# Nanobody variants against Immunity protein 40

A leucine on a strand of Immunity protein 40, from Rhodanobacteraceae, stood out in this binding site, with the nanobody's hydrophobic CDR2 side chains gathered around it. All structures and mutation effects described here came from computation, not from experiment.

Target sequence: MSLPSPFLNWVRHRGVSVMDAFGTEDVALDAEDAIEAAQLLADTGVAVLGGDVFFRTAQGFELAYANWCSNPRPGENAAAYAARSIRETCDYIRDFPIRPDRTAIFALVVSEVF

Starting nanobody: AVQLQASGGGFVQPGGSLRLSCAASGFTFRRAAIGWFRQAPGKEREFVSAIIVMVGITYYADSVKGRFTISRDNSKNTVYLQMNSLRAEDTATYYCARRANTIIYGIYSPESYGVWGQGTQVTVSS

Predicted complex (target, then binder):
Amino acid sequence: MSLPSPFLNWVRHRGVSVMDAFGTEDVALDAEDAIEAAQLLADTGVAVLGGDVFFRTAQGFELAYANWCSNPRPGENAAAYAARSIRETCDYIRDFPIRPDRTAIFALVVSEVF
Amino acid sequence: AVQLQASGGGFVQPGGSLRLSCAASGFTFRRAAIGWFRQAPGKEREFVSAIIVMVGITYYADSVKGRFTISRDNSKNTVYLQMNSLRAEDTATYYCARRANTIIYGIYSPESYGVWGQGTQVTVSS
């Protein structure tokens, strides 16, 4: 199984390159675009496992040192886990604090489940 | 530099056990998916097992389910493959690999892994 084309196209067109603490490139999206990306995975067999937060500032990108994940639960089937992971991702992004001098951007970690 | 170091291979009789280790460095371990693949002479690399470190989700090839167990130790940045009830057909060079990027897909496909460790030989024979 491969990732859905609408998700890949959205991330490709809307995402920006950022780097983690080891210089590894990642693709991050602002809150609105990250929520859309997560929602594009609905009913596709792909979960949002979690993600990492970066800040876009006037001087570039900074690590926010914030992250989230959605752990599978005992007895939870793959479809239920995927749906919950998307919901929890959207909730995390919506609740992330707004700061006046920097914009939070979100790098999603996604995977086919089971 | 991103590195994966596979170890723990050896010679064992059928029905025996081995534990392989894959020590990782130079990347954020919690964001990784780490896979084990194996290759016998003249064959393509085949998927054995994988773990998604962030959430501990595990995957197994049908041929090893119930016999092999993949696990992780976050404090040591290490993934383990416990191989029990070994059979002659498990003889191969075993490789560990990390996926090429943080958007994880194709967990079963070697083409989706961008960093490969050196192999460790497992030989099961009488």

Numbering runs sequentially along each chain and follows no antibody scheme. At the start, the binder's Ile52, Met54 and Val55 covered that leucine, Leu49. Arg30 and Arg31 of CDR1 paired with target aspartates, while CDR3 lay along the target strand containing Val110. Each step was compared with the reference, meaning the best design up to that point.

## Step 1: M54T

The M54T variant's affinity for the target was estimated to be far lower than that of the reference, and the mutation was dropped. Met54 in CDR2 had rested against the target's Leu49, Gly50, Cys69 and Val109. With threonine, the nanobody could not be placed reliably. This short, branched, partly polar side chain probably could not fill the space that methionine reached.

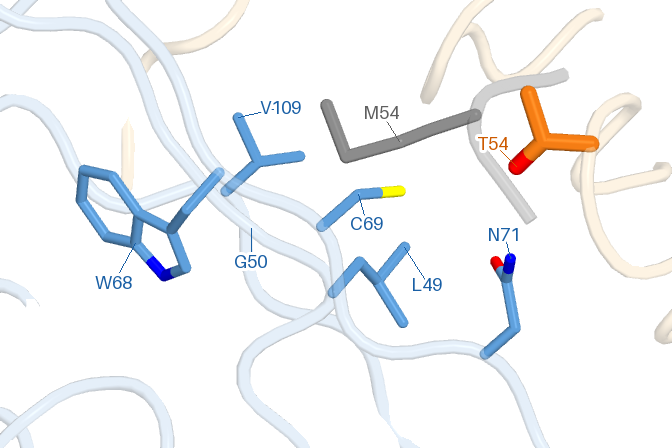
M54T is shown with the old side chain in gray, the new one in orange, and target residues Leu49, Gly50, Trp68, Cys69, Asn71 and Val109 in blue. Here and below, any dashes link polar atoms that lie close in one sampled model; the text counts only contacts that most of the models share.

## Step 2: G26I

Introduced into the reference, G26I produced no net change in predicted binding and was not kept. Gly26 in CDR1 had only grazed the target's Phe22, and isoleucine found no lasting partner. The binder's neighbouring Phe27 gained packing against target Thr24, without evident benefit.

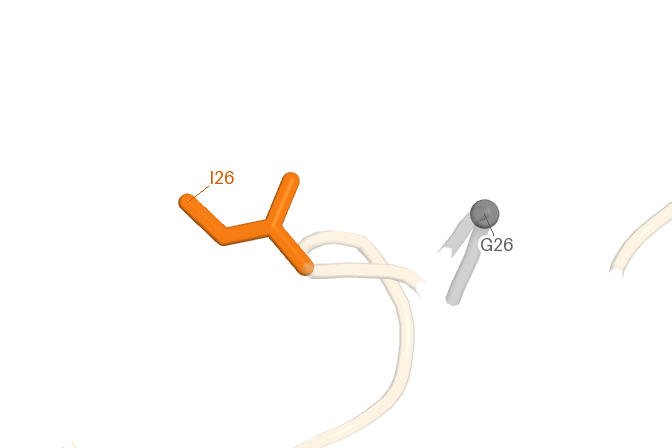
G26I is shown with the old binder laid onto the new pose and no target residue near enough to draw.

## Step 3: F27P

Modelled binding after F27P remained comparable, so the reference stood. Phe27 in CDR1 had brushed the target's Phe22, whereas proline made no consistent contact. The aromatic ring apparently contributed little at this edge of the interface.

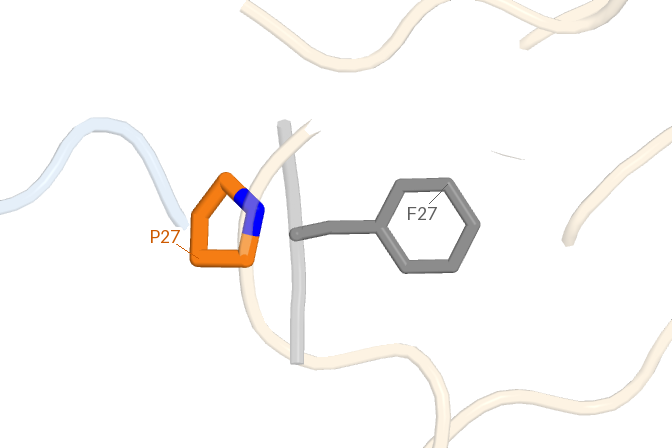
F27P is shown with the old binder superimposed on the new pose and no target residue within drawing range.

## Step 4: R30N

The R30N variant's affinity was estimated to be far below that of the reference, and arginine stayed. Arg30 in CDR1 had formed a salt bridge with the target's Asp52, hydrogen-bonded to the backbone of Gly51 and leaned on Asn67. The variant yielded no dependable binding pose. Asparagine can donate hydrogen bonds, but it probably lacked the reach and positive charge needed to sustain this network.

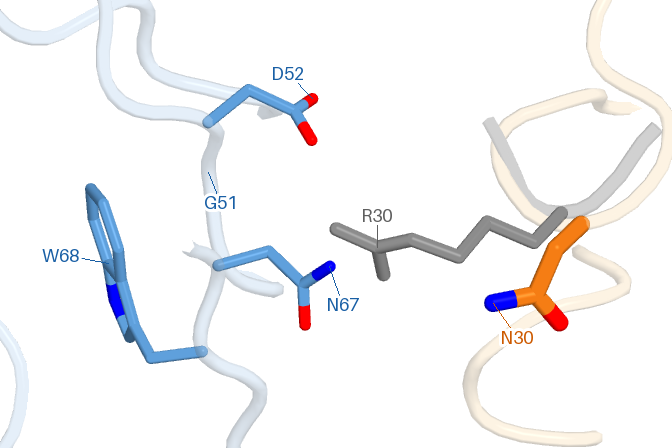
R30N is shown with the variant laid onto the earlier design's pose, beside target Gly51, Asp52, Asn67 and Trp68.

## Step 5: T102W

Introduced into the reference, T102W produced a gain in predicted binding and was carried forward. Thr102 in CDR3 had touched the target's Asp26. Tryptophan reached target Phe7, Val11, Val27 and Val110, and its backbone hydrogen-bonded with that of Val110. The large indole ring plausibly buried a hydrophobic patch between helix and strand that threonine was too small to cover. The gain came even though the binder's Tyr105 lost its packing against target Leu3.

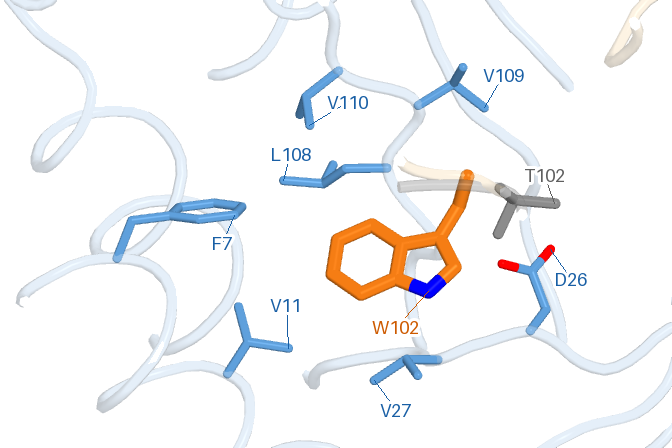
T102W is shown among target Phe7, Val11, Asp26, Val27, Leu108, Val109 and Val110.

## Step 6: Y105V

Computed binding improved after Y105V, and this variant became the reference. Tyr105 in CDR3 had been making only marginal contact with the target's Met1 and Glu112, while valine settled against Glu112. Valine cannot pair with a charge, so any local benefit presumably came from a closer fit in this version of the loop.

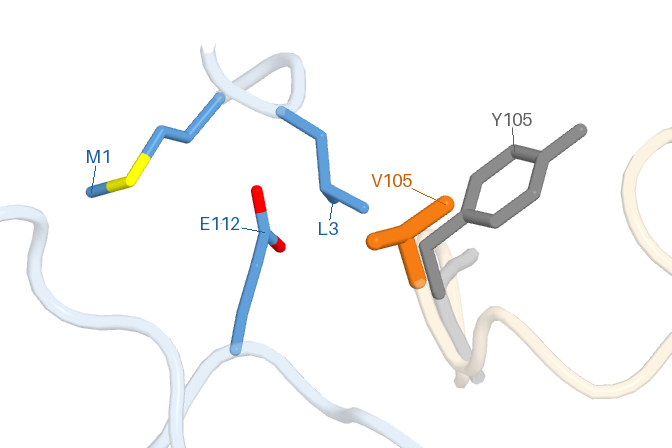
Y105V is shown with target Met1, Leu3 and Glu112.

## Step 7: F27M

The F27M variant's affinity was estimated to be close to that of the reference, which was left unchanged. The faint contact between binder Phe27 and target Phe22 disappeared, and methionine established nothing stable in its place. Since rigid proline and flexible methionine were both tolerated, this CDR1 side chain seemed to matter little to the interface.

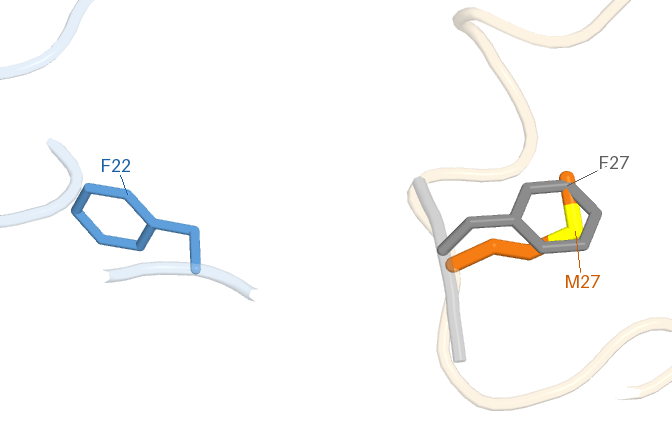
F27M is shown near target Phe22.

## Step 8: R99Y

Placed in the reference, R99Y produced a gain in modelled binding and was retained. Neither arginine nor tyrosine at this CDR3 position engaged the target consistently. Elsewhere, binder Val105 gained packing against target Leu3, and binder Ile104 lost it against target Val109. These contacts did not clearly explain the gain, although an indirect effect on the shape of the loop was possible.

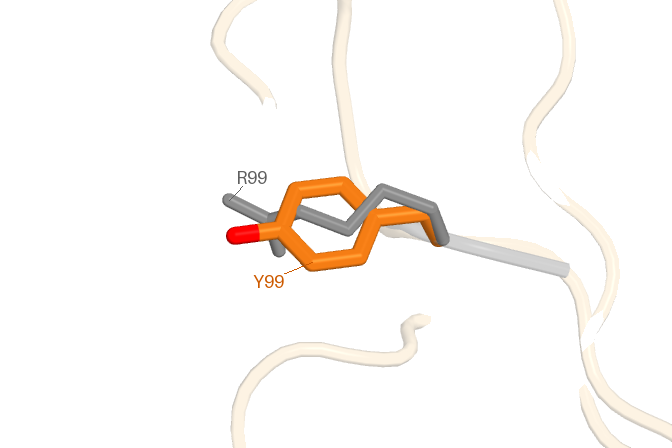
R99Y is shown with no target residue close enough to be drawn.

## Step 9: V105Y

Predicted binding remained comparable after V105Y, and valine stayed in the reference. Val105 had lain against the target's Leu3 and Glu112. The restored tyrosine kept both, added target Met1, Ser2 and Val46, and hydrogen-bonded to the Ser2 backbone. Binder Ile103 also picked up target Phe7, while binder Trp102 lost a contact it had by then formed with target Val109.

A wider footprint therefore did not guarantee stronger predicted binding. Valine's advantage in step 6 did not recur with Tyr99 present, suggesting that the preference at position 105 depended on the rest of the loop.

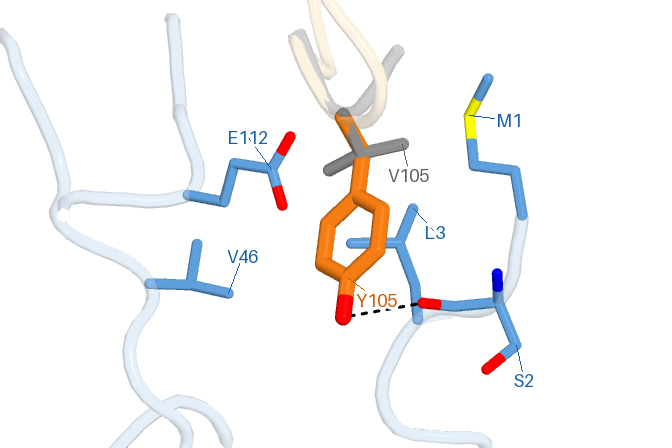
V105Y is shown with target Met1, Ser2, Leu3, Val46 and Glu112.

## Step 10: R98Y

The R98Y variant's affinity was estimated to be lower than that of the reference, so it was set aside. Arg98 in CDR3 had skimmed the target's Gly23 and Thr24, and tyrosine only just reached Thr24.

Larger changes appeared further along the loop. Binder Ile104 gained packing against target Val109 but lost its backbone hydrogen bond with target Glu112. Binder Trp102 and Val105 parted from target Val109 and Leu3, respectively. Arg98 may thus have helped to position CDR3 while hardly meeting the target itself.

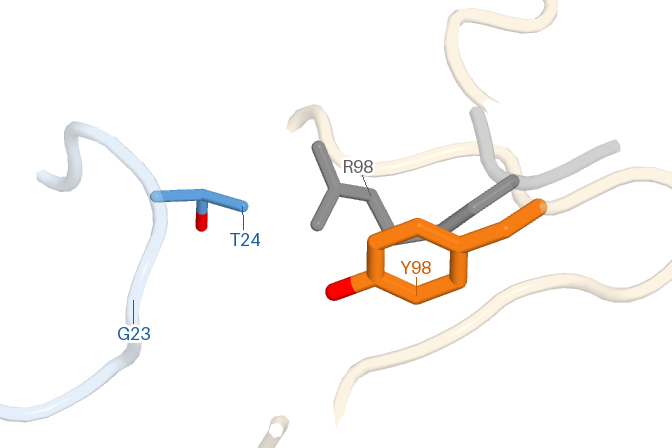
R98Y is shown beside target Gly23 and Thr24.

## Step 11: M54F

Introduced into the reference, M54F produced a large loss in predicted binding and was discarded. Methionine had fitted against the target's Leu49, Gly50, Cys69 and Val109, whereas phenylalanine gave no trustworthy model of the complex. Hydrophobicity alone was apparently insufficient. Together with M54T, this suggested a recess suited to a long, flexible chain, which a short side chain underfilled and a rigid ring crowded.

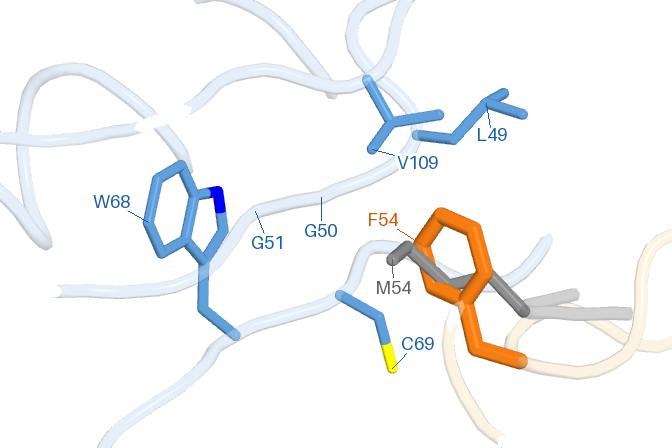
M54F is shown among target Leu49, Gly50, Gly51, Trp68, Cys69 and Val109.

## Step 12: V55K

Modelled binding deteriorated sharply after V55K, and the mutation was not adopted. Val55 in CDR2 had sat against the target's Leu49, but the lysine variant's position on the target was uncertain. Bringing a long, charged side chain onto this nonpolar surface probably carried a cost in lost hydration, crowding or both.

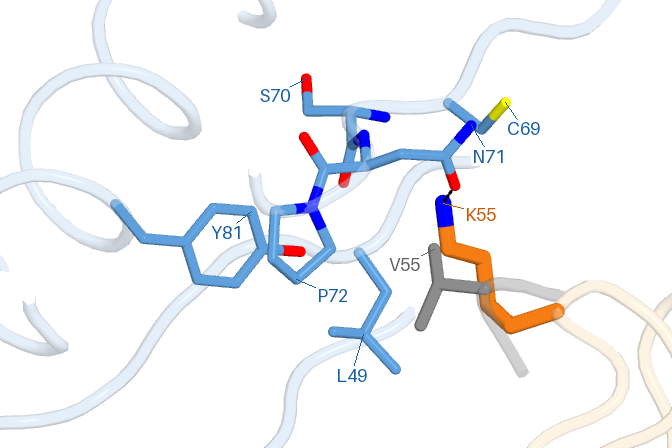
V55K is shown with target Leu49, Cys69, Ser70, Asn71, Pro72 and Tyr81.

## Step 13: R30L

The R30L variant's affinity was estimated to be much lower than that of the reference, which kept its arginine. By now Arg30 hydrogen-bonded to the target backbone at both Gly51 and Trp68, alongside its Asp52 salt bridge and Asn67 packing. Leucine, with neither charge nor side-chain donors, held no persistent contact. The binder's Arg31 also lost its packing against target Ala107 and Val109 and its hydrogen bond to the Leu108 backbone, suggesting that Arg30 helped to seat its neighbour.

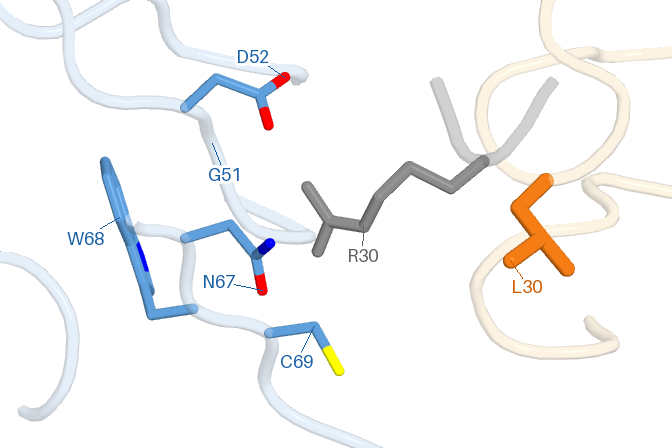
R30L is shown with target Gly51, Asp52, Asn67, Trp68 and Cys69.

## Step 14: R30Y

Made in the reference, R30Y produced a large loss in computed binding and was dropped. Tyrosine preserved the packing against the target's Asn67, but neither the salt bridge to Asp52 nor the hydrogen bonds to Gly51 and Trp68. Polar, aliphatic and aromatic replacements had all fared badly, pointing to arginine's combination of length, charge and hydrogen-bond donors.

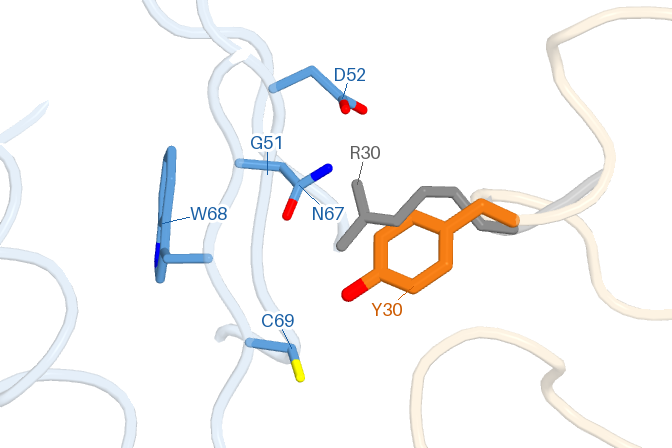
R30Y is shown beside target Gly51, Asp52, Asn67, Trp68 and Cys69.

## Step 15: A100H

Predicted binding after A100H stayed at about the same level, and alanine remained. Ala100 in CDR3 had lightly touched the target's Thr24, and histidine formed no regular contact. There seemed to be room for the larger side chain, but no useful partner for it.

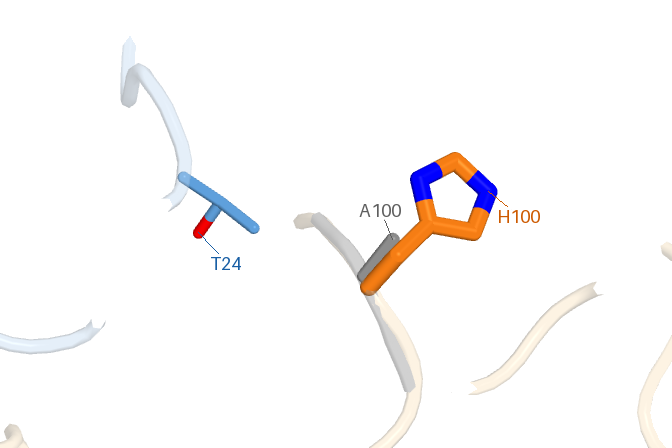
A100H is shown near target Thr24.

## Step 16: V105H

The V105H variant's affinity was estimated to be similar to that of the reference, and it was not carried forward. Like valine, histidine lay against the target's Leu3 and Glu112, and it added a hydrogen bond to Ser2. Meanwhile, binder Trp102 lost contact with target Val109, and the backbone of binder Ile104 lost its hydrogen bond to target Ser111. These changes may have offset one another.

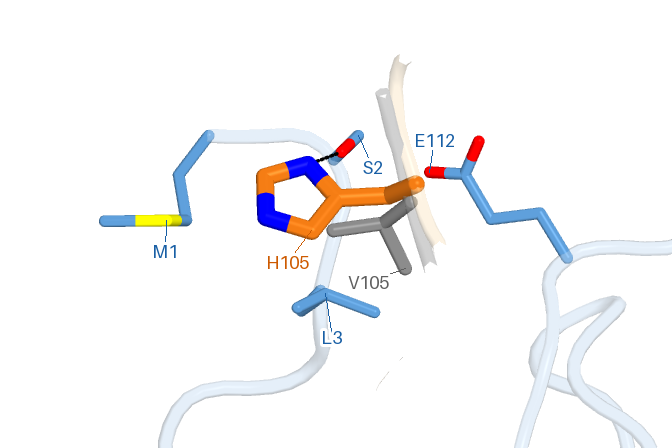
V105H is shown with target Met1, Ser2, Leu3 and Glu112.

## The best design

The top-ranked design, reached in step 8, combined R99Y, T102W and Y105V. It was predicted to bind far better than the starting nanobody, and its interface was modelled with confidence.

Final nanobody: AVQLQASGGGFVQPGGSLRLSCAASGFTFRRAAIGWFRQAPGKEREFVSAIIVMVGITYYADSVKGRFTISRDNSKNTVYLQMNSLRAEDTATYYCARYANWIIVGIYSPESYGVWGQGTQVTVSS

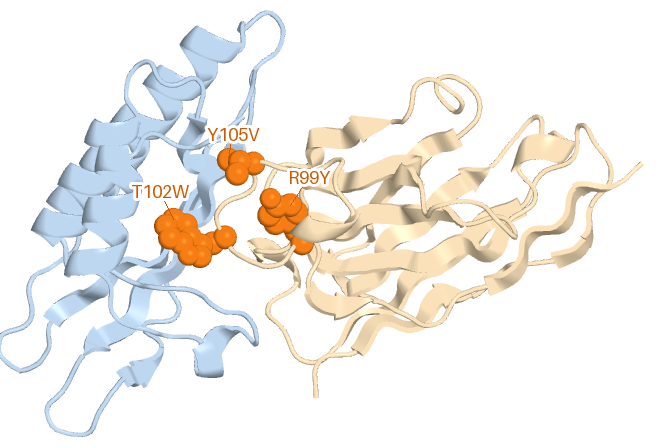
The whole final complex is shown with the target in pale blue, the binder in pale orange, and side chains that differ from the start as orange spheres.

## What the target wants from a binder

In CDR1, the predictions favored arginine at binder position 30, where it met the target's Asp52 and nearby backbone. In CDR2, they favored flexible methionine at 54 and small, nonpolar valine at 55, both against target Leu49. In CDR3, they favored a large aromatic, tryptophan, at 102 over the target's Phe7, Val11, Val27 and Val110. Binder Arg98 and Tyr99 were also preferred, perhaps for shaping the loop.

Binder Arg31 paired with target Asp26 and Asp52, Ile104 supplied backbone hydrogen bonds, and Ile52, Ile57 and Ile103 added packing, though none of these was varied. Position 105 accepted valine, tyrosine or histidine once Tyr99 was present, and the mutations tried at 26, 27 and 100 made little difference.

The predictions argued most strongly against replacing Arg30 with a neutral residue, putting a short or aromatic side chain at 54, and placing lysine at 55.